# Minibinder variants against a Streptomyces anti-sigma factor antagonist

Target sequence: MGAMMRHPTYDIRERTVNDNTVIELSGELDLMASTELVACLDAVCEAVPSRLVLDLRRVTFLDCSGLALLCRIRNRLAGGRGQLLLVLDDTRHRRLLRLTGLSDTFDIVTDVATALTRTSPPGRSDTSADGGI

Starting binder sequence: GWDEAERLIDEFGRRNPRLRGFARLMRRTLRAYREEDDEQSEKAGRRQAEMARTPGELDFLTNDDLSFPR

Co-folded model of the target and the binder:
Amino acid sequence: MGAMMRHPTYDIRERTVNDNTVIELSGELDLMASTELVACLDAVCEAVPSRLVLDLRRVTFLDCSGLALLCRIRNRLAGGRGQLLLVLDDTRHRRLLRLTGLSDTFDIVTDVATALTRTSPPGRSDTSADGGI
Amino acid sequence: GWDEAERLIDEFGRRNPRLRGFARLMRRTLRAYREEDDEQSEKAGRRQAEMARTPGELDFLTNDDLSFPR
Repeated sequence: MGAMMRHPTYDIRERTVNDNTVIELSGELDLMASTELVACLDAVCEAVPSRLVLDLRRVTFLDCSGLALLCRIRNRLAGGRGQLLLVLDDTRHRRLLRLTGLSDTFDIVTDVATALTRTSPPGRSDTSADGGI
Repeated sequence: GWDEAERLIDEFGRRNPRLRGFARLMRRTLRAYREEDDEQSEKAGRRQAEMARTPGELDFLTNDDLSFPR
């Protein structure tokens, strides 16, 4: 009990910037971190932020458990009409999203300032209509 | 090795239908790690094989958490 009162391999920091909630995750986003973080992140989603920014630039390890947690957050925010942006500039983690088929699932930017200044999603839904089917 | 990790993930998916979406994610992630083939990717692959052996630790996930509507 006492030996697990800290987060030995990861850290989480939450802040509000105007109407945006910014969650900074750092360290290893693995099974243990995901299991411990799920209740906190569910509560953030339940607060129905208009925009949630997950800053992943300090994440040093990301596996299928961490990816599943990101998918869970996205799905829960979509139910509440919230928007999720991932801040991810590490080529290794961006490649992982590409190779797992998740690049189009998330709105990804490379810095928090860009995430906070984006007032609406780009009109990327027109890309599907432009495909003519 | 990598082949055994893939076999364990396949068996995990068959034995845990509630987690078939997660099993698919595990397989894709393992494939990505195999392509990187460095020290950190080997660590990630070993951790995934261990998850497949102890699925009870994954009870917090459901297919609804990982479904991608099609």

All structures and binding outcomes here are computational predictions, and none has been measured.

## 1. E35L+Q40F

Set against the starting baseline, E35L+Q40F is predicted to bind about equally well. In binder helix 2, L35 trades a salt bridge with target R95 for contact with target L99. In helix 3, F40 stays against target R92 but loses the hydrogen bond to the target T60 backbone. Nonpolar contact may offset the lost polar bonds. Neither mutation is kept.

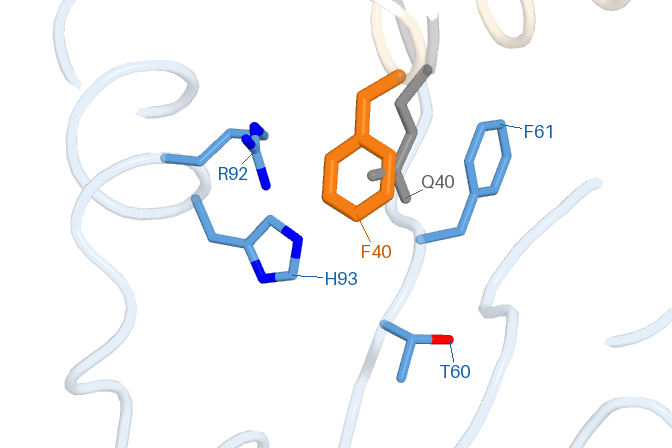
Q40F near target T60, F61 and R92, with the old side chain gray, the new one orange and target residues blue. Each close-up shows one of several predicted models, with close polar atoms joined by dashes; a bond that most other predictions lack is treated as absent in the text.

## 2. Y33R+E36M

With Y33R+E36M, predicted binding deteriorates sharply, and no reliable complex emerges. In baseline helix 2, Y33 hydrogen-bonds to the target L62 backbone and touches target D63 and L96, while E36 pairs with target R95. Adding a positive charge and removing a negative one probably suits this arginine-bearing patch poorly.

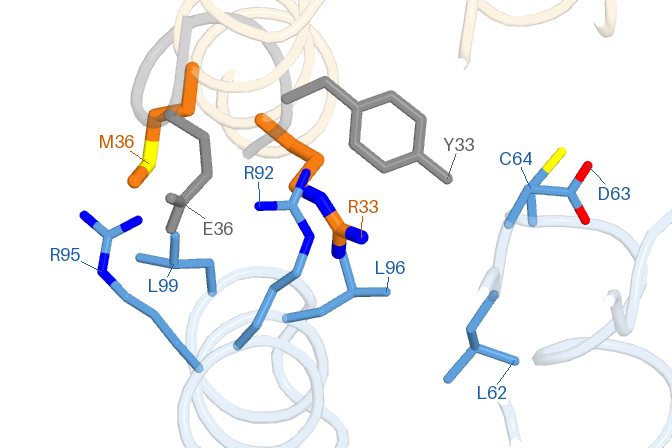
Y33R+E36M overlaid on the baseline pose, near target L62, D63, R95 and L96.

## 3. R47D+F60I

R47D+F60I is predicted to be beneficial for binding and becomes the baseline. In helix 4, I60 keeps F60's contact with target V38 and adds a backbone hydrogen bond to target R72. Binder L61 now also reaches target S34, S65 and L69, suggesting that a smaller neighbor lets it settle in.

In helix 3, D47 gives up salt bridges with target E28 and D30 and sits near the like charges of target D30 and D63. That looks unfavorable, but the mutations are not tested separately.

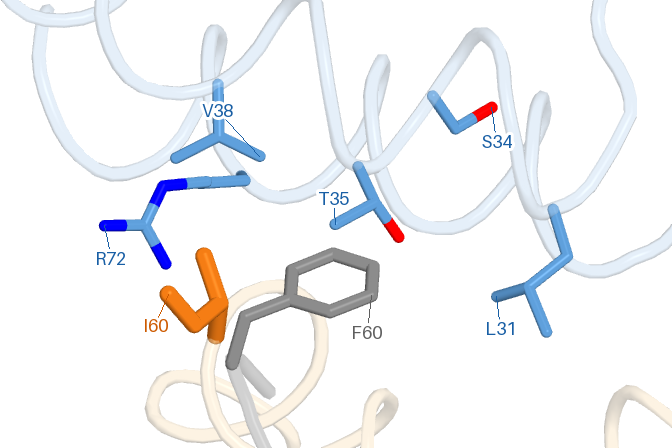
F60I near target S34, T35, V38 and R72.

## 4. Q40F+I60G

Given Q40F+I60G, the binder is predicted to bind worse. F40 stays against target F61 but loses hydrogen bonds to target T60 and R92. G60 only grazes target V38 and R72. Since Q40F appeared in a neutral variant earlier, glycine is the likelier cause, as it removes a hydrophobic side chain and tends to weaken helices. The baseline stands.

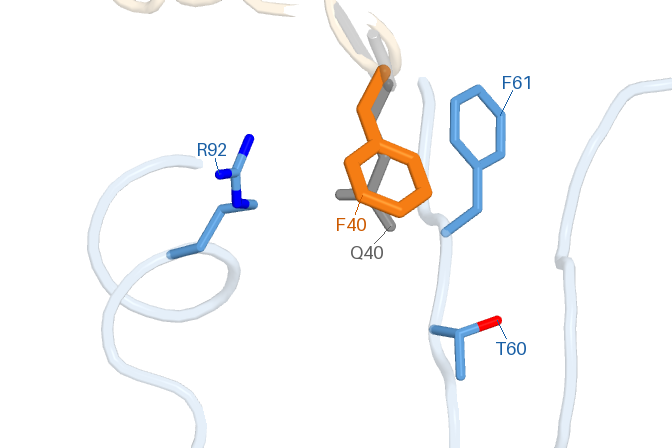
Q40F near target T60, F61 and R92.

## 5. M26F+L61D

The M26F+L61D change is predicted to hurt binding severely, leaving the binder's placement uncertain. Baseline M26, in helix 2, touches target C64, and L61 lies against target S34, S65, A68 and L69. A carboxylate is probably costly on that uncharged surface, and phenylalanine may crowd target C64.

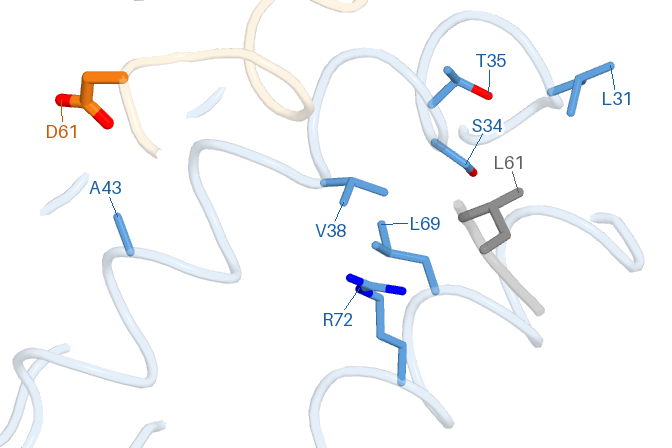
L61D overlaid on the baseline pose, near target S34, V38 and L69.

## 6. I60A+L61Q

Compared with the baseline, I60A+L61Q is far inferior in predicted binding, and no dependable binding mode is found. Alanine shortens the side chain that meets target V38, and glutamine puts a polar amide where leucine meets target A68 and L69. Helix 4 plausibly loses its hydrophobic anchor.

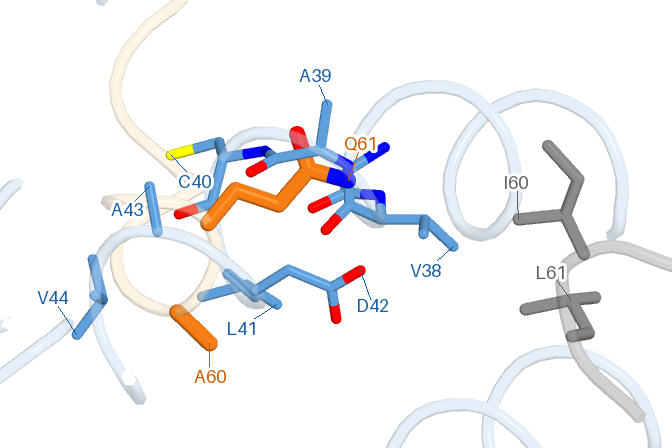
I60A+L61Q overlaid on the baseline pose, near target L37, V38 and L41.

## 7. K43M+M51V

For K43M+M51V, modelled binding falls steeply. Baseline K43 pairs with target D30 and touches target F61, while M51 reaches target L31 and C64. Neither replacement in helix 3 holds a consistent contact, probably because methionine lacks the charge and valine the reach.

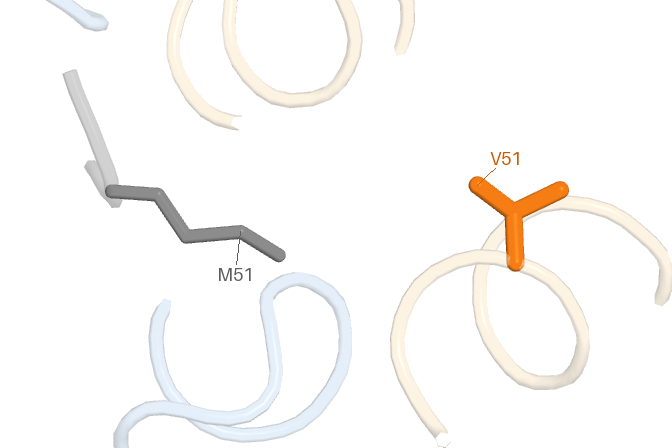
M51V with the baseline binder overlaid on the new pose and no target residue close enough to draw.

## 8. Q40F+Q48M

Q40F+Q48M is expected to benefit binding and is carried into the baseline. F40 gives up its hydrogen bonds and rests against target F61 and R92, while M48, also in helix 3, takes over glutamine's contact with target C64. Salt bridges form between binder K43 and target E28, and between binder D64 and target R72.

Methionine plausibly suits the weakly polar cysteine better. Earlier Q40F variants brought no gain, which hints at Q48M without isolating it.

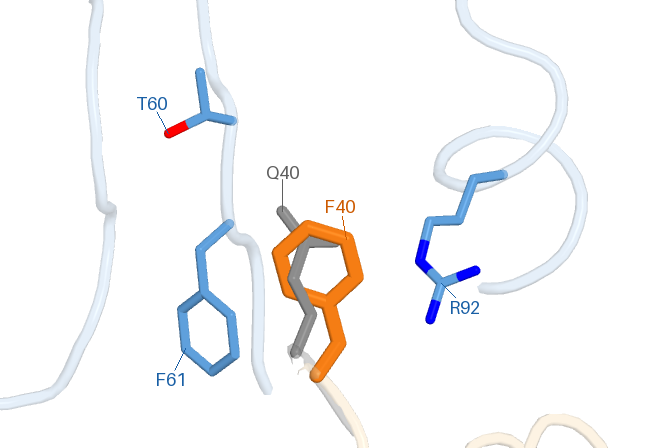
Q40F near target T60, F61 and R92.

## 9. E57L+P69L

With E57L+P69L, the binder is expected to bind much worse. Position 57 in helix 4 only brushes target L31 and T35, before and after. In the tail, P69 rests on target L102 and T105, whereas L69 makes only glancing contact. Binder L58 and I60 lose target L31 and T35, respectively, and binder D64 loses its salt bridge with target R72. Proline's rigidity may help position the tail.

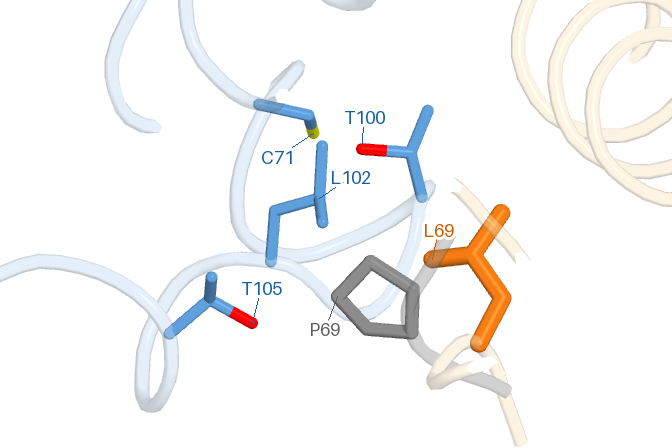
P69L near target T100, L102 and T105.

## 10. E57L+D59E

The E57L+D59E change greatly hurts predicted binding. L57 just grazes target T35, and position 59 has no persistent contact with either side chain, so their own contacts do not explain the drop. Binder L58 and I60 again lose target L31 and T35, and binder L61 loses target A68. The shared E57L may be unsettling helix 4.

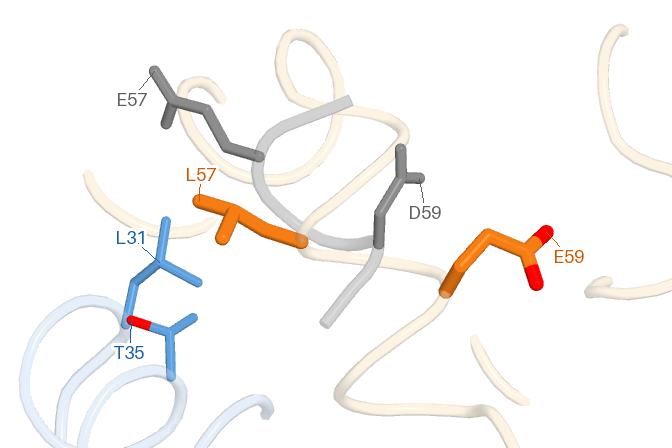
E57L+D59E near target L31 and T35.

## 11. E35Y+L61H

Set against the baseline, E35Y+L61H is predicted to be far inferior, with no well-defined complex. Tyrosine cannot form E35's salt bridge with target R95, and histidine brings a polar ring to the leucine site beside target A68 and L69. Because the first variant tolerated losing that bridge, L61H is the stronger suspect.

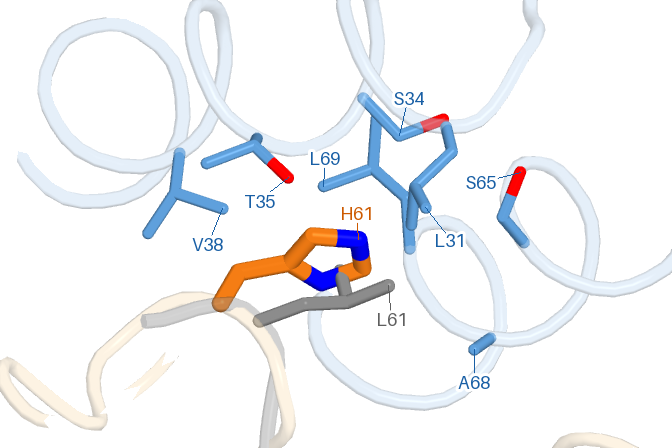
L61H near target S34, S65, A68 and L69.

## 12. L61F+D64E

With L61F+D64E, computed binding deteriorates greatly. F61 in the binder touches target L31, S65 and A68 but loses target S34, L69 and the backbone hydrogen bond to target R72. In the following loop, E64 gives up salt bridges with target R72 and R76 and only skims target N75. Both mutations preserve chemical character, so shape and length probably matter here.

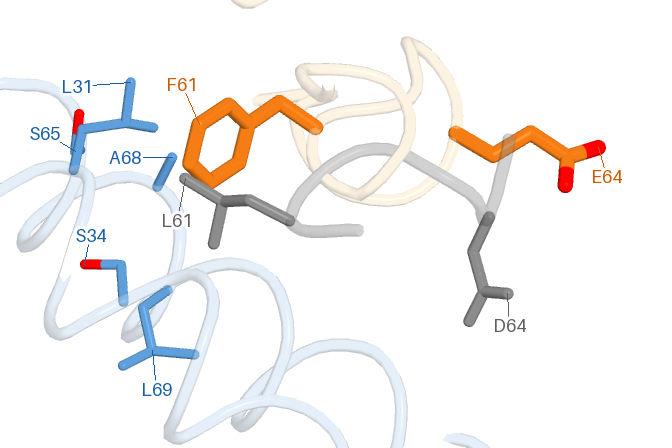
L61F+D64E near target L31, S65, A68 and L69, with the baseline binder overlaid on the new pose.

## 13. M26S+A32L

M26S+A32L is predicted to be very detrimental to binding, and the binder docks differently. S26 leaves target C64 and hydrogen-bonds to target D63. Also in helix 2, L32 meets target L96, replacing alanine's contact with target L99 and its backbone hydrogen bond to target R95. Leucine may be too bulky for such a close approach.

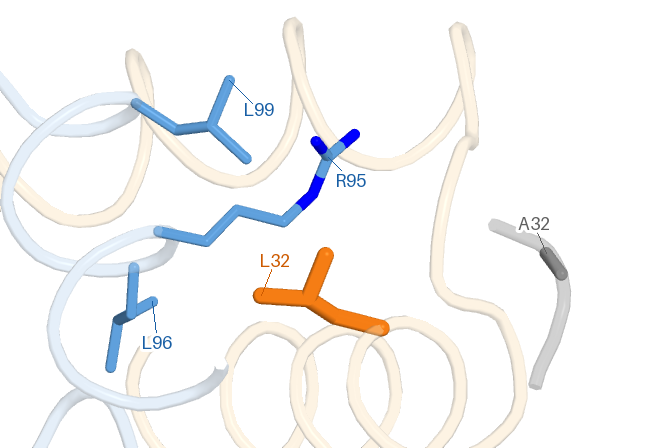
A32L near target R95, L96 and L99, with the baseline binder overlaid on the new pose.

## 14. L25G+F68Y

A binder carrying L25G+F68Y is predicted to bind far worse. L25 in helix 2 spans target C64, L67, A68 and T100, whereas glycine scarcely reaches C64. In the tail, Y68 moves from target A68 and C71 to target L67 and L102, hydrogen-bonding to the target C64 backbone. These new contacts apparently cannot replace the lost hydrophobic packing.

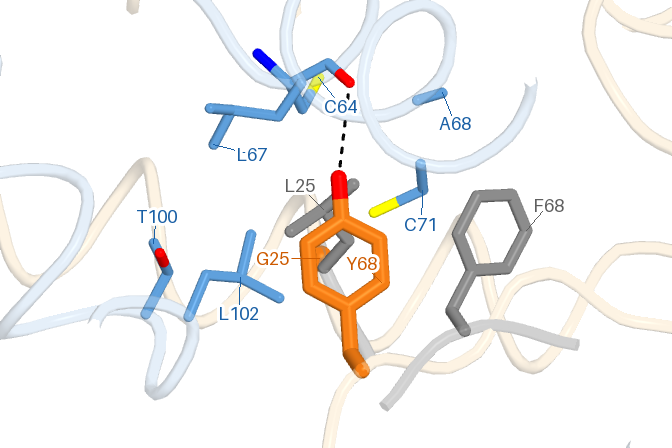
L25G+F68Y near target C64, L67, A68 and L102.

## 15. K43F+A44I

The K43F+A44I change is predicted to hurt binding badly. Both helix 3 positions still touch target F61, but F43 cannot make lysine's salt bridges with target E28 and D30. Together with the K43M variant, this suggests that the charge matters, although the bulkier I44 may also contribute.

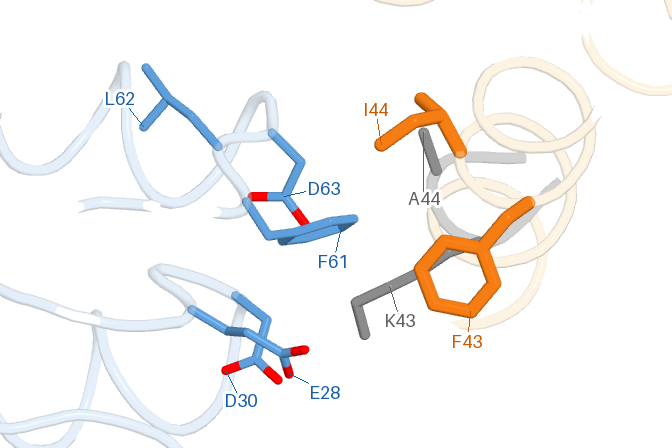
K43F+A44I near target E28, D30 and F61.

## 16. Y33L+E36A

Relative to the baseline, Y33L+E36A is far inferior in predicted binding. Neither new side chain stays in contact with the target. The hydrogen bond from Y33 to the target L62 backbone is gone, as are the salt bridges from E36 to target R92 and R95. As with Y33R+E36M, losing these polar anchors is the probable cause, though their shares cannot be separated.

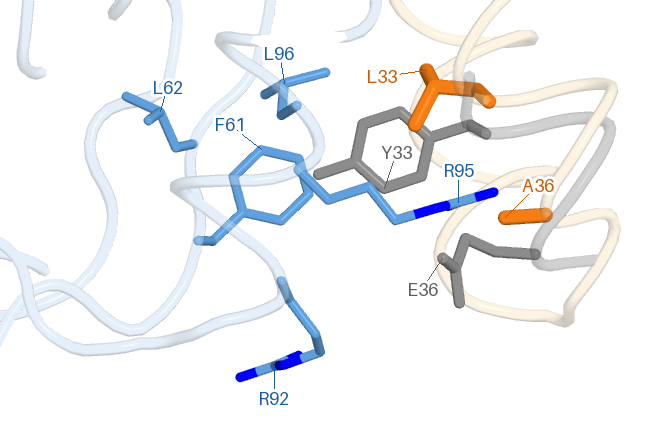
Y33L+E36A near target L62, R92 and R95.

## Final design and target preferences

The best design carries Q40F+R47D+Q48M+F60I. Its interface is modelled with confidence, and it is predicted to bind far better than the starting design.

Final sequence: GWDEAERLIDEFGRRNPRLRGFARLMRRTLRAYREEDDEFSEKAGRDMAEMARTPGELDILTNDDLSFPR

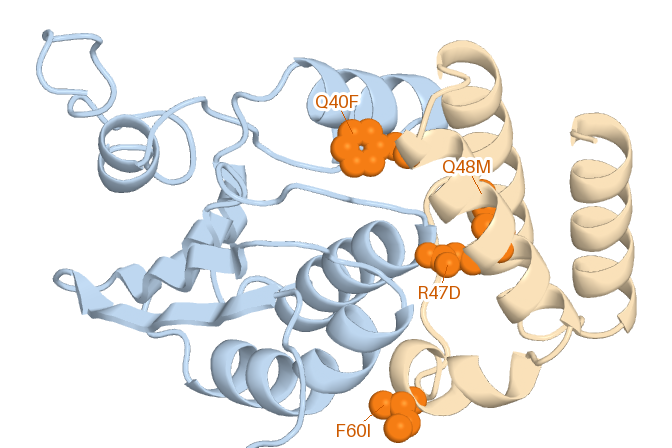
The final complex, with the target pale blue, the binder pale orange and side chains that differ from the start as orange spheres.

Because every variant pairs mutations, preferences at single positions are inferences. The predictions favor a hydrophobic center, with binder F22, L25, M26, M48 and M51 around target C64. In helix 4 they favor isoleucine at 60 against target V38 and leucine at 61 against target A68 and L69. Binder F40 lies against target F61, a small A32 fits beside target L99, and binder F68 and P69 hold the tail against target C71, L102 and T105.

Around this center, the predictions favor matched polar groups: binder K43 for target E28 and D30, binder E36 for target R92 and R95, binder D64 for target R72 and R76, and binder Y33 for the target L62 backbone. D47 is retained despite nearby like charges, with no evidence that it helps by itself.

The predictions disfavor polar or aromatic replacements for binder L61, shortened side chains at 25, 26 or 51, glycine or alanine at 60, added bulk at 32 or 44, and loss of charge at 36 or 43. They also caution against E57L, even though that position hardly contacts the target.